# Minibinder mutants against 2'-5' RNA ligase

The target is 2'-5' RNA ligase.

Target sequence: MELVCSPGLEVAVRAVWGRLAAAGLPSLARNIHPTNRPHLTLAAVDEFPPGVEHRLTDLFETALPVPVTLDRVVVLDGSAPLVWLVRPTPALTALHAAVWDVLAEADGHRPWHAPDAWVPHLSLALRFRNADLRVARAVAGGQRPTGDFDAARSYDGTDRTVTPLTRRG

Starting binder: MSLLEDFDNKITPEKAKEISKELREKGFAAISYYDEDEGTLALLKKGEITKVKSVKELEELIK

In silico complex, binder last:
Amino acid sequence: MELVCSPGLEVAVRAVWGRLAAAGLPSLARNIHPTNRPHLTLAAVDEFPPGVEHRLTDLFETALPVPVTLDRVVVLDGSAPLVWLVRPTPALTALHAAVWDVLAEADGHRPWHAPDAWVPHLSLALRFRNADLRVARAVAGGQRPTGDFDAARSYDGTDRTVTPLTRRG
Amino acid sequence: MSLLEDFDNKITPEKAKEISKELREKGFAAISYYDEDEGTLALLKKGEITKVKSVKELEELIK
């Protein structure tokens, strides 16, 4: 389950993806699938229990948009994604906790999506080398674009499809 | 190779997985964070960065 960016912010993040690729670095710009968009992952579960999609749609209707505050560019341990950290503001933290509660009965939770462990971020690249982080920060630039998370979607990785969880546009 | 293995050459891949699990249970994520403080491991929890400079400090944090 994912939040997606307001149009200006999405353009700015895709521009960073493009600059990473132009610099010969790993980049999410290389993923040309139509479902590939800048996004923040709130949670992953195996499937939604009955009624959960309706509850999530209602939740997002009242909670979005949520302002995005970008922090540092880092590489997270584990699968080594290059990410722009997103500051866990009160609004974003409360939305995440509410989503976690709605999903309480679902199977397949990841421990790193629990409220006490969750690291909000926008991915820029996968399997990124730590040695290239200084160049990646230069590519991202000194300015941090502004915008909102203004829509939500469910992504199914097995068939690479998305289901909107908001009445966007 | 994990950031924990890079942090200290005595940390095996198996030990790194164990430490990573304990860090996550305490709400920490290890990050690559270039700073003037070489030889440190940066840990993120709820938007705040904690730096450790030795395996002993790391083990005390997750004890």
């Amino acid at each position: 389950m994912e939040l997606v960016c307001s149009p200006g912010l999405e353009v700015a993040v895709r521009a960073v993806w493009g600059r990473l690729a132009a610099a010969g670095l790993p980049s999410l710009a290389r993923n040309i699938h139509p479902t590939n968009r800048p996004h923040l992952t709130l949670a992953a579960v195996d499937e939604f229990p009955p009624g959960v999609e309706h509850r999530l749609t209602d939740l997002f209707e009242t909670a979005l948009p949520v302002p995005v505050t970008l922090d540092r560019v880092v590489v997270l341990d584990g699968s080594a994604p290059l990410v722009w950290l997103v500051r866990p503001t009160p609004a974003l933290t409360a939305l995440h906790a509410a989503v976690w509660d709605v999903l309480a009965e679902a199977d397949g939770h990841r421990p790193w999506h629990a409220p006490d462990a969750w690291v909000p971020h926008l991915s820029l690249a996968l399997r990124f080398r730590n040695a290239d982080l200084r160049v990646a920060r230069a590519v991202a630039g000194g300015q941090r674009p502004t915008g909102d998370f203004d829509a939500a979607r469910s992504y199914d990785g097995t068939d690479r499809t998305v289901t909107p969880l908001t009445r966007r546009g | 190779m994990s950031l924990l293995e890079d942090f200290d050459n005595k940390i095996t891949p198996e030990k790194a997985k164990e430490i990573s699990k304990e860090l996550r249970e305490k709400g920490f994520a290890a990050i690559s964070y270039y700073d003037e403080d070489e030889g440190t491991l940066a840990l993120l929890k709820k938007g705040e960065i904690t730096k450790v400079k030795s395996v002993k400090e790391l083990e005390e944090l997750i004890k």

All structures and effects on binding described here are predicted by computation, and none is measured experimentally.

1. S32→F/Y33→W has much lower predicted affinity than the starting design, which remains the running best. On the binder's first strand, S32 pairs its backbone with target V75 and hydrogen-bonds to target N130, while Y33 only grazes target R72, L133 and R137. The mutant has no reliable modelled pose. Added bulk may crowd the strand pairing, and phenylalanine lacks the serine hydroxyl, but the two mutations cannot be judged separately.

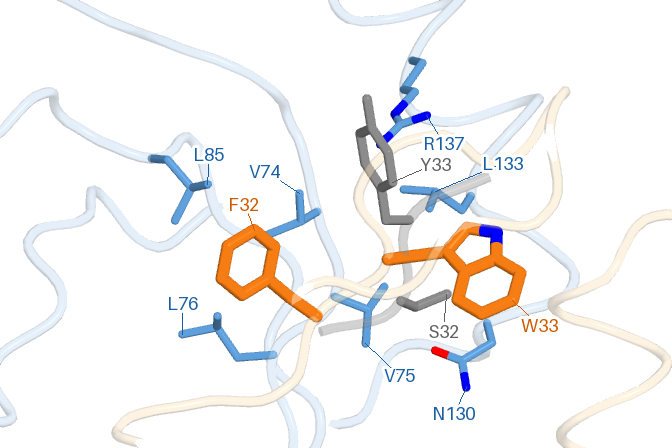
S32→F/Y33→W, with old side chains in gray, new ones in orange and target residues, including V75, N130 and L133, in blue. The close-ups each come from a single predicted structure, whose polar contacts are dashed; some don't hold up in repeat predictions, and the text doesn't count them.

2. L3→M/I49→W is a far poorer predicted binder. In the running best, L3 in the first helix touches target D77 and makes a backbone hydrogen bond to it, and I49 on the third strand rests against target R72. The mutant cannot be placed on the target with confidence, so contacts do not show which replacement is responsible.

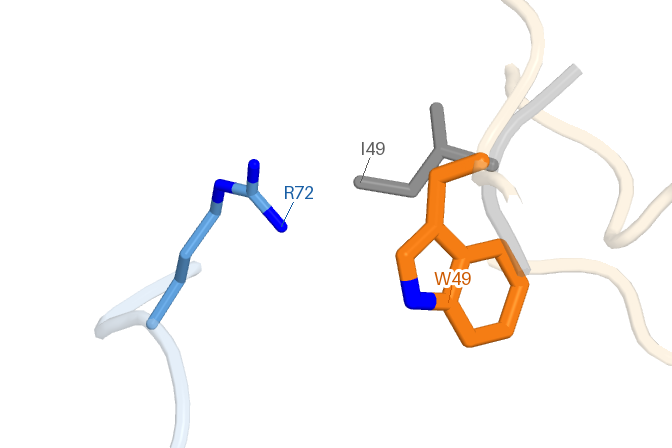
I49→W beside target R72, with the mutant laid onto the earlier design's pose.

3. A30→Y is predicted to be strongly deleterious. Binder A30, on the first strand, lies against target D77 and shares a backbone hydrogen bond with it. With tyrosine, no dependable complex emerges. A large aromatic ring may not fit where the two backbones must approach so closely.

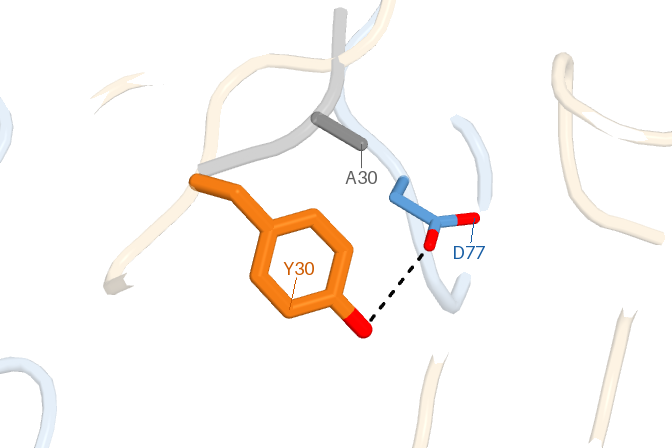
A30→Y next to target D77.

4. With I31→M, predicted affinity is much lower. Binder I31 contacts target V74 and sits between the two first-strand residues that pair with the target backbone. The mutant's placement is uncertain. Methionine is also hydrophobic, so the loss may reflect shape: isoleucine is β-branched and favors a strand, whereas methionine is longer and more flexible.

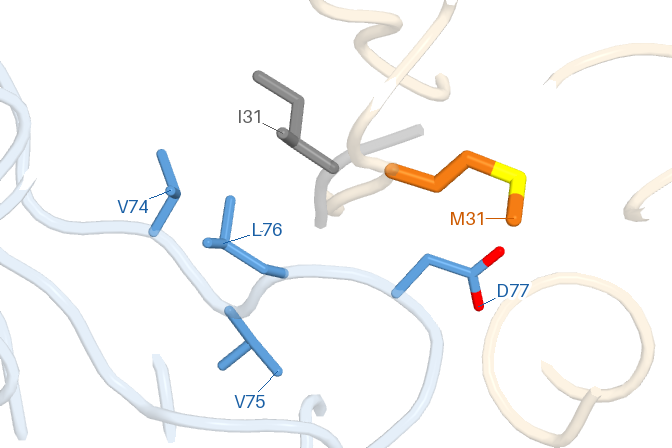
I31→M with target V74, V75, L76 and D77.

5. L3→K/S32→Y makes a much poorer predicted binder. Binder L3 normally meets target D77, and binder S32 meets target V75 and N130. Although lysine could in principle pair with the aspartate, the mutant has no convincing pose. An aromatic ring at position 32 is shared with mutant 1, which suggests crowding, but losing the leucine may matter too.

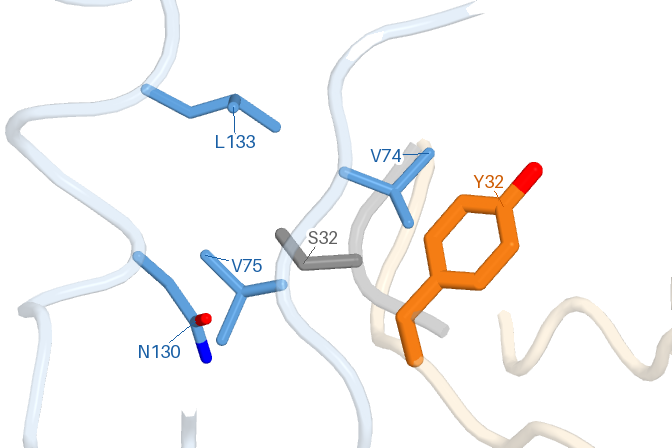
S32→Y laid onto the earlier design's pose, near target V74, V75, N130 and L133.

6. For A30→H/S32→V, predicted affinity is far lower. Both binder positions form backbone hydrogen bonds to the target, at D77 and V75 respectively, and the mutant's contacts cannot be assigned reliably. Histidine brings a ring to position 30, and valine removes the hydroxyl available to target N130. Either could unsettle the pairing.

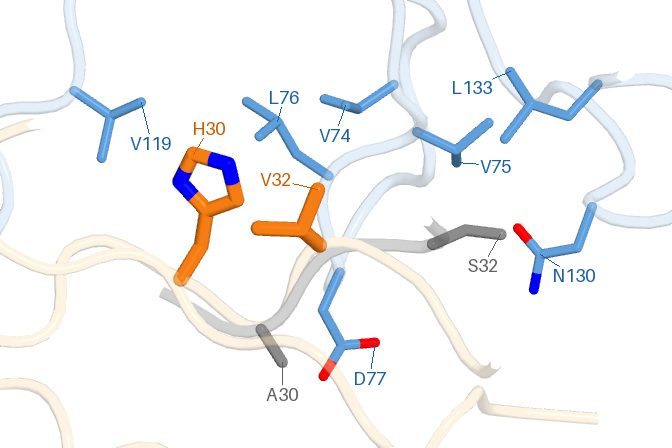
A30→H/S32→V superimposed on the earlier design's pose, with target residues including V75, D77 and N130.

7. L3→H alone is predicted to be highly deleterious. The leucine's contact with target D77 gives way to an uncertain binding arrangement. Histidine could make the same backbone hydrogen bond, so the side chain probably matters, either as a nonpolar contact surface or as support for the binder's first helix.

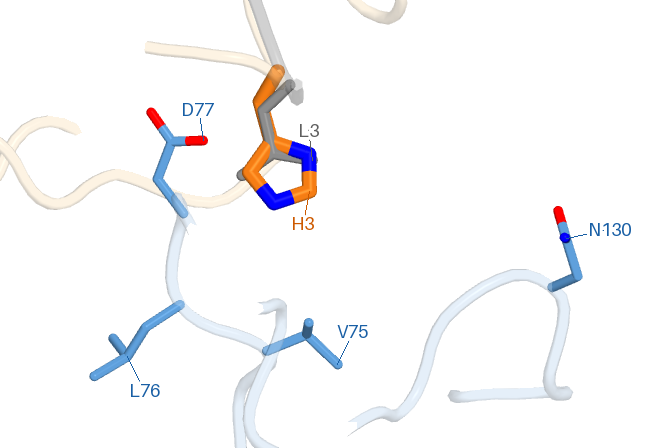
L3→H among target V75, L76, D77 and N130.

8. Y34→F/K46→E gives much lower predicted affinity. Binder Y34, on the first strand, leans on target L133, and binder K46, in a loop, forms a salt bridge with target D116. No trustworthy pose is found for the mutant. Replacing that bridge with two like charges is a plausible cause, though the loss of the tyrosine hydroxyl is not tested alone.

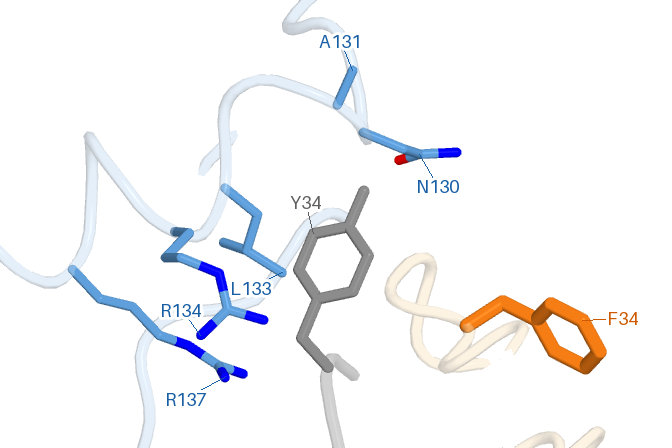
Y34→F laid onto the earlier design's pose, near target L133, R134 and R137.

9. I49→Y is a much poorer predicted binder. The isoleucine lies against target R72, whereas the tyrosine mutant has no well-defined position on the target. Aromatic rings can stack on arginine, but this result and the tryptophan in mutant 2 suggest that a smaller, branched side chain better suits this part of the third strand.

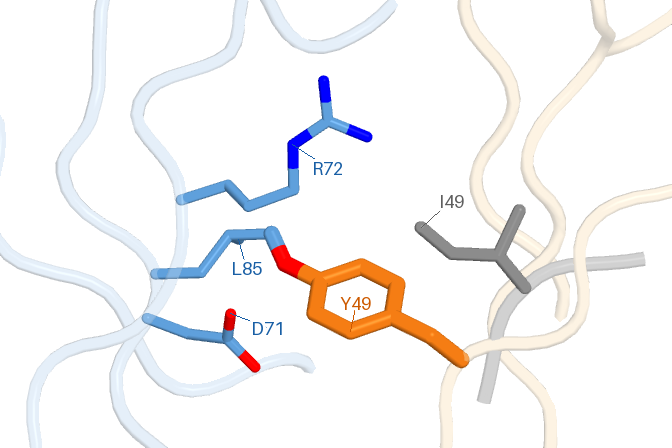
I49→Y with target D71, R72 and L85.

10. A30→D sharply lowers predicted affinity. Where alanine touches target D77, the mutant would set one carboxylate beside another, and its modelled complex is unreliable. Charge repulsion is a likely contributor, along with aspartate's weak tendency to form strands.

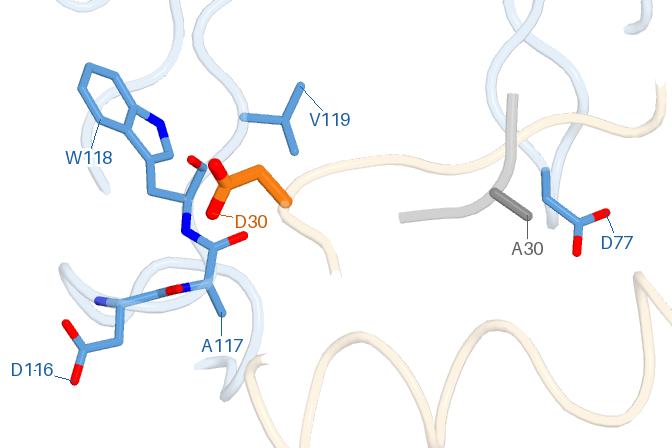
A30→D superimposed on the earlier design's pose, with target residues including D77, D116 and V119.

11. A30→I/Y34→L is a far better predicted binder and becomes the running best. Binder I30 keeps the backbone hydrogen bond and contact with target D77. Binder L34 touches target L133, as the tyrosine does, and also R134 and R137 in the same helix. Elsewhere, binder L3 gains contact with target V75, and binder D37 forms a salt bridge with target R137. Isoleucine may steady the strand without a ring or a charge, and leucine may let the target helix sit closer, but neither can be credited alone.

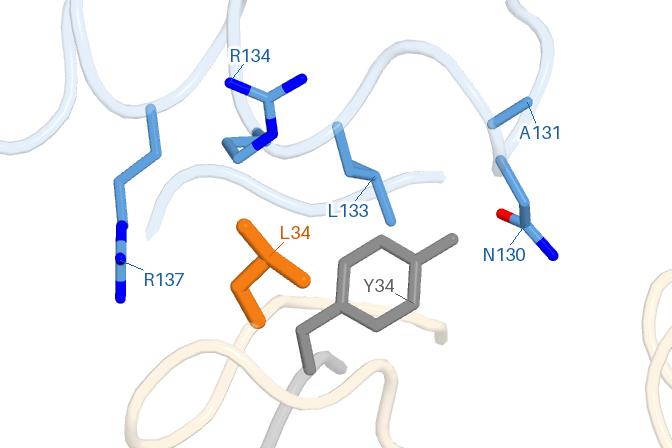
Y34→L with target N130, A131, L133, R134 and R137.

12. Adding L44→K/T50→I to the new running best is predicted to be strongly deleterious. Binder L44, on the second strand, sits against target L85 and V119, while T50, on the third, makes no consistent target contact. The mutant cannot be positioned reliably. A charge on that hydrophobic patch is the likelier cause, although T50→I could affect the binder's fold.

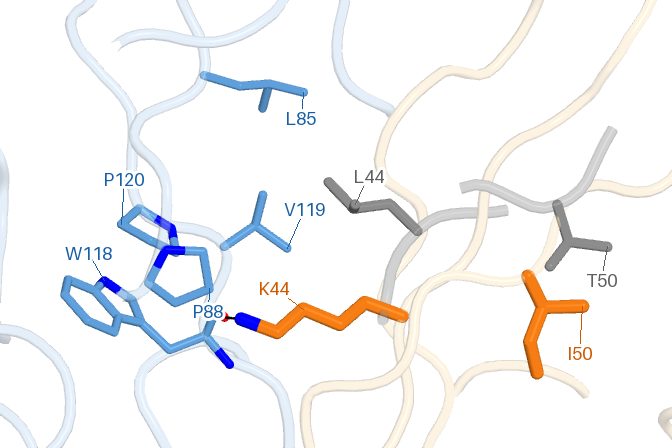
L44→K/T50→I with target residues including L85, P88 and V119.

13. With A29→F, predicted affinity is much lower. Binder A29, on the first strand, only brushes target V119, whereas phenylalanine contacts target L76, D77 and V119. However, the salt bridge from binder D37 to target R137 disappears. The ring may shift the strand enough that its local gains cost an interaction at the far end.

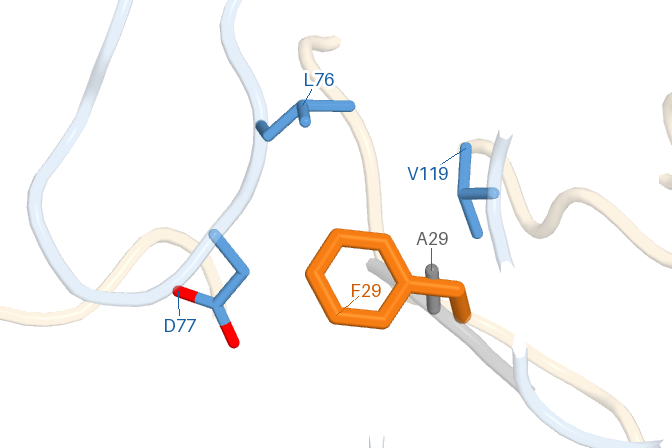
A29→F beside target L76, D77 and V119.

14. G39→L is predicted to be beneficial and is carried forward in the running best. The glycine, on the binder's second strand, has no persistent target contact, but leucine reaches target N130. In the first helix, binder D6 now also lies against target N130, and binder L3 adds target L76. Leucine may fill a gap at the interface and stiffen the strand.

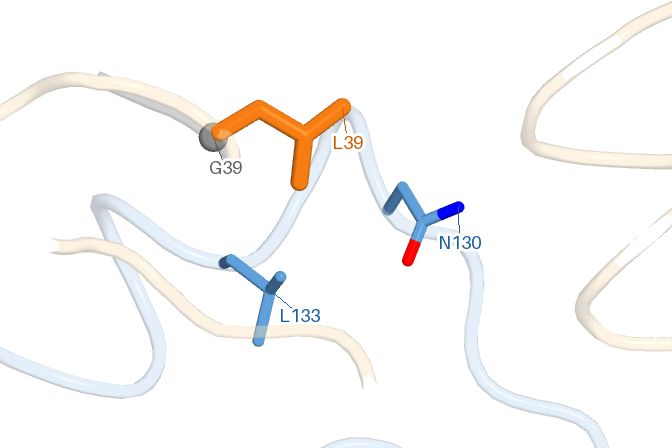
G39→L with target N130 and L133.

15. R24→P yields a far poorer predicted binder. Like the arginine, the proline touches target W112 from the binder's second helix, and binder K46 even adds packing against target D116. Yet binder L3 loses its packing against target V75, L76 and D77. Proline cannot donate a helical backbone hydrogen bond, so a distortion may spread through the fold and displace the first helix.

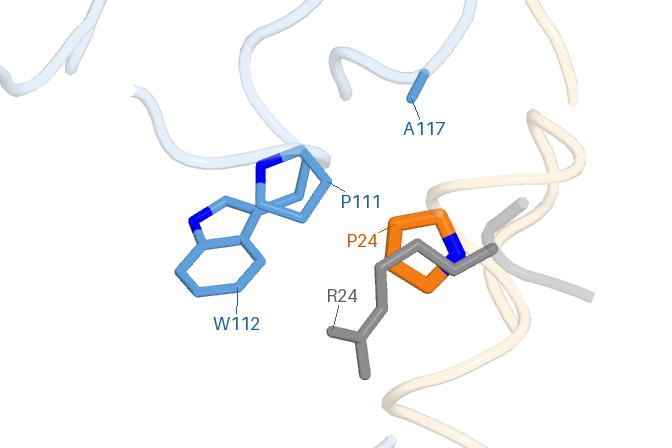
R24→P near target P111, W112 and A117.

16. Y33→Q/L39→K has much lower predicted affinity. In the running best, binder Y33 rests on target R72 and V74, while glutamine only skims target R72 and L133. Lysine at position 39 fails to keep leucine's contact with target N130. Binder L3 moves from target V75 and L76 to N130, and binder D6 loses a hydrogen bond to that asparagine. New contacts between binder S32 and target V75 apparently do not compensate, and either mutation could contribute.

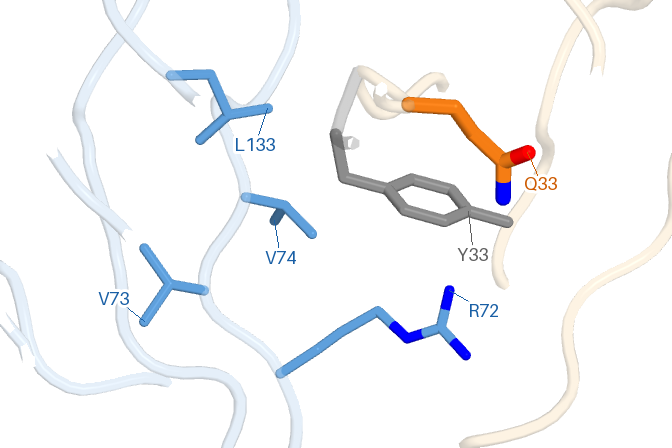
Y33→Q with target R72, V73, V74 and L133.

17. D37→P/L39→F is a poorer predicted binder, so the running best stays. In a binder loop, proline retains D37's backbone hydrogen bond to target R134 but gives up the salt bridges with target R134 and R137. Binder F39 keeps target N130 and adds A131 and L133, while binder R24 loses target W112. The lost charge pairs may outweigh the broader packing, though phenylalanine is not tested alone.

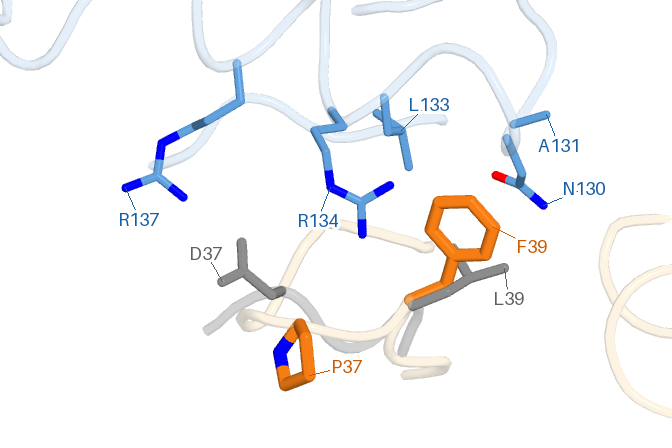
D37→P/L39→F with target N130, A131, L133, R134 and R137.

The best design overall is mutant 14, which carries A30→I/Y34→L/G39→L. Its interface is modelled with confidence, and its predicted affinity is far higher than that of the starting design.

Final binder: MSLLEDFDNKITPEKAKEISKELREKGFAIISYLDEDELTLALLKKGEITKVKSVKELEELIK

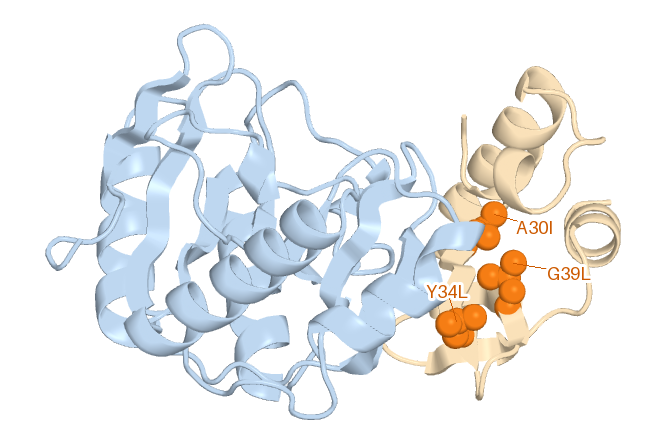
The whole final complex, with the target in pale blue, the binder in pale orange and the side chains of A30→I/Y34→L/G39→L as orange spheres.

The predictions favor a binder whose first strand pairs with the target backbone at V75 and D77, through binder positions 32 and 30. The preferred side chains are isoleucine at 30 and 31 and a small serine at 32, which also hydrogen-bonds to target N130. Largely nonpolar contacts surround this pairing: binder L3 on target V75 to D77, binder Y33 and I49 on target R72, and binder L44 on target L85 and V119. Along the target helix from N130 to R137, the favored combination is leucine at binder positions 34 and 39, with binder D6 hydrogen-bonding to N130 and binder D37 pairing with R134 and R137. Binder K46 supplies a positive partner for target D116.

Single mutations in the binder argue against tyrosine or aspartate at 30, phenylalanine at 29, methionine at 31, histidine at 3, tyrosine at 49 and proline at 24. Paired mutations suggest, less firmly, avoiding aromatic rings at 32, lysine at 39 or 44, and loss of the salt bridges at 37 and 46. Extra bulk is predicted to help where it adds contact and leaves the rest of the interface intact.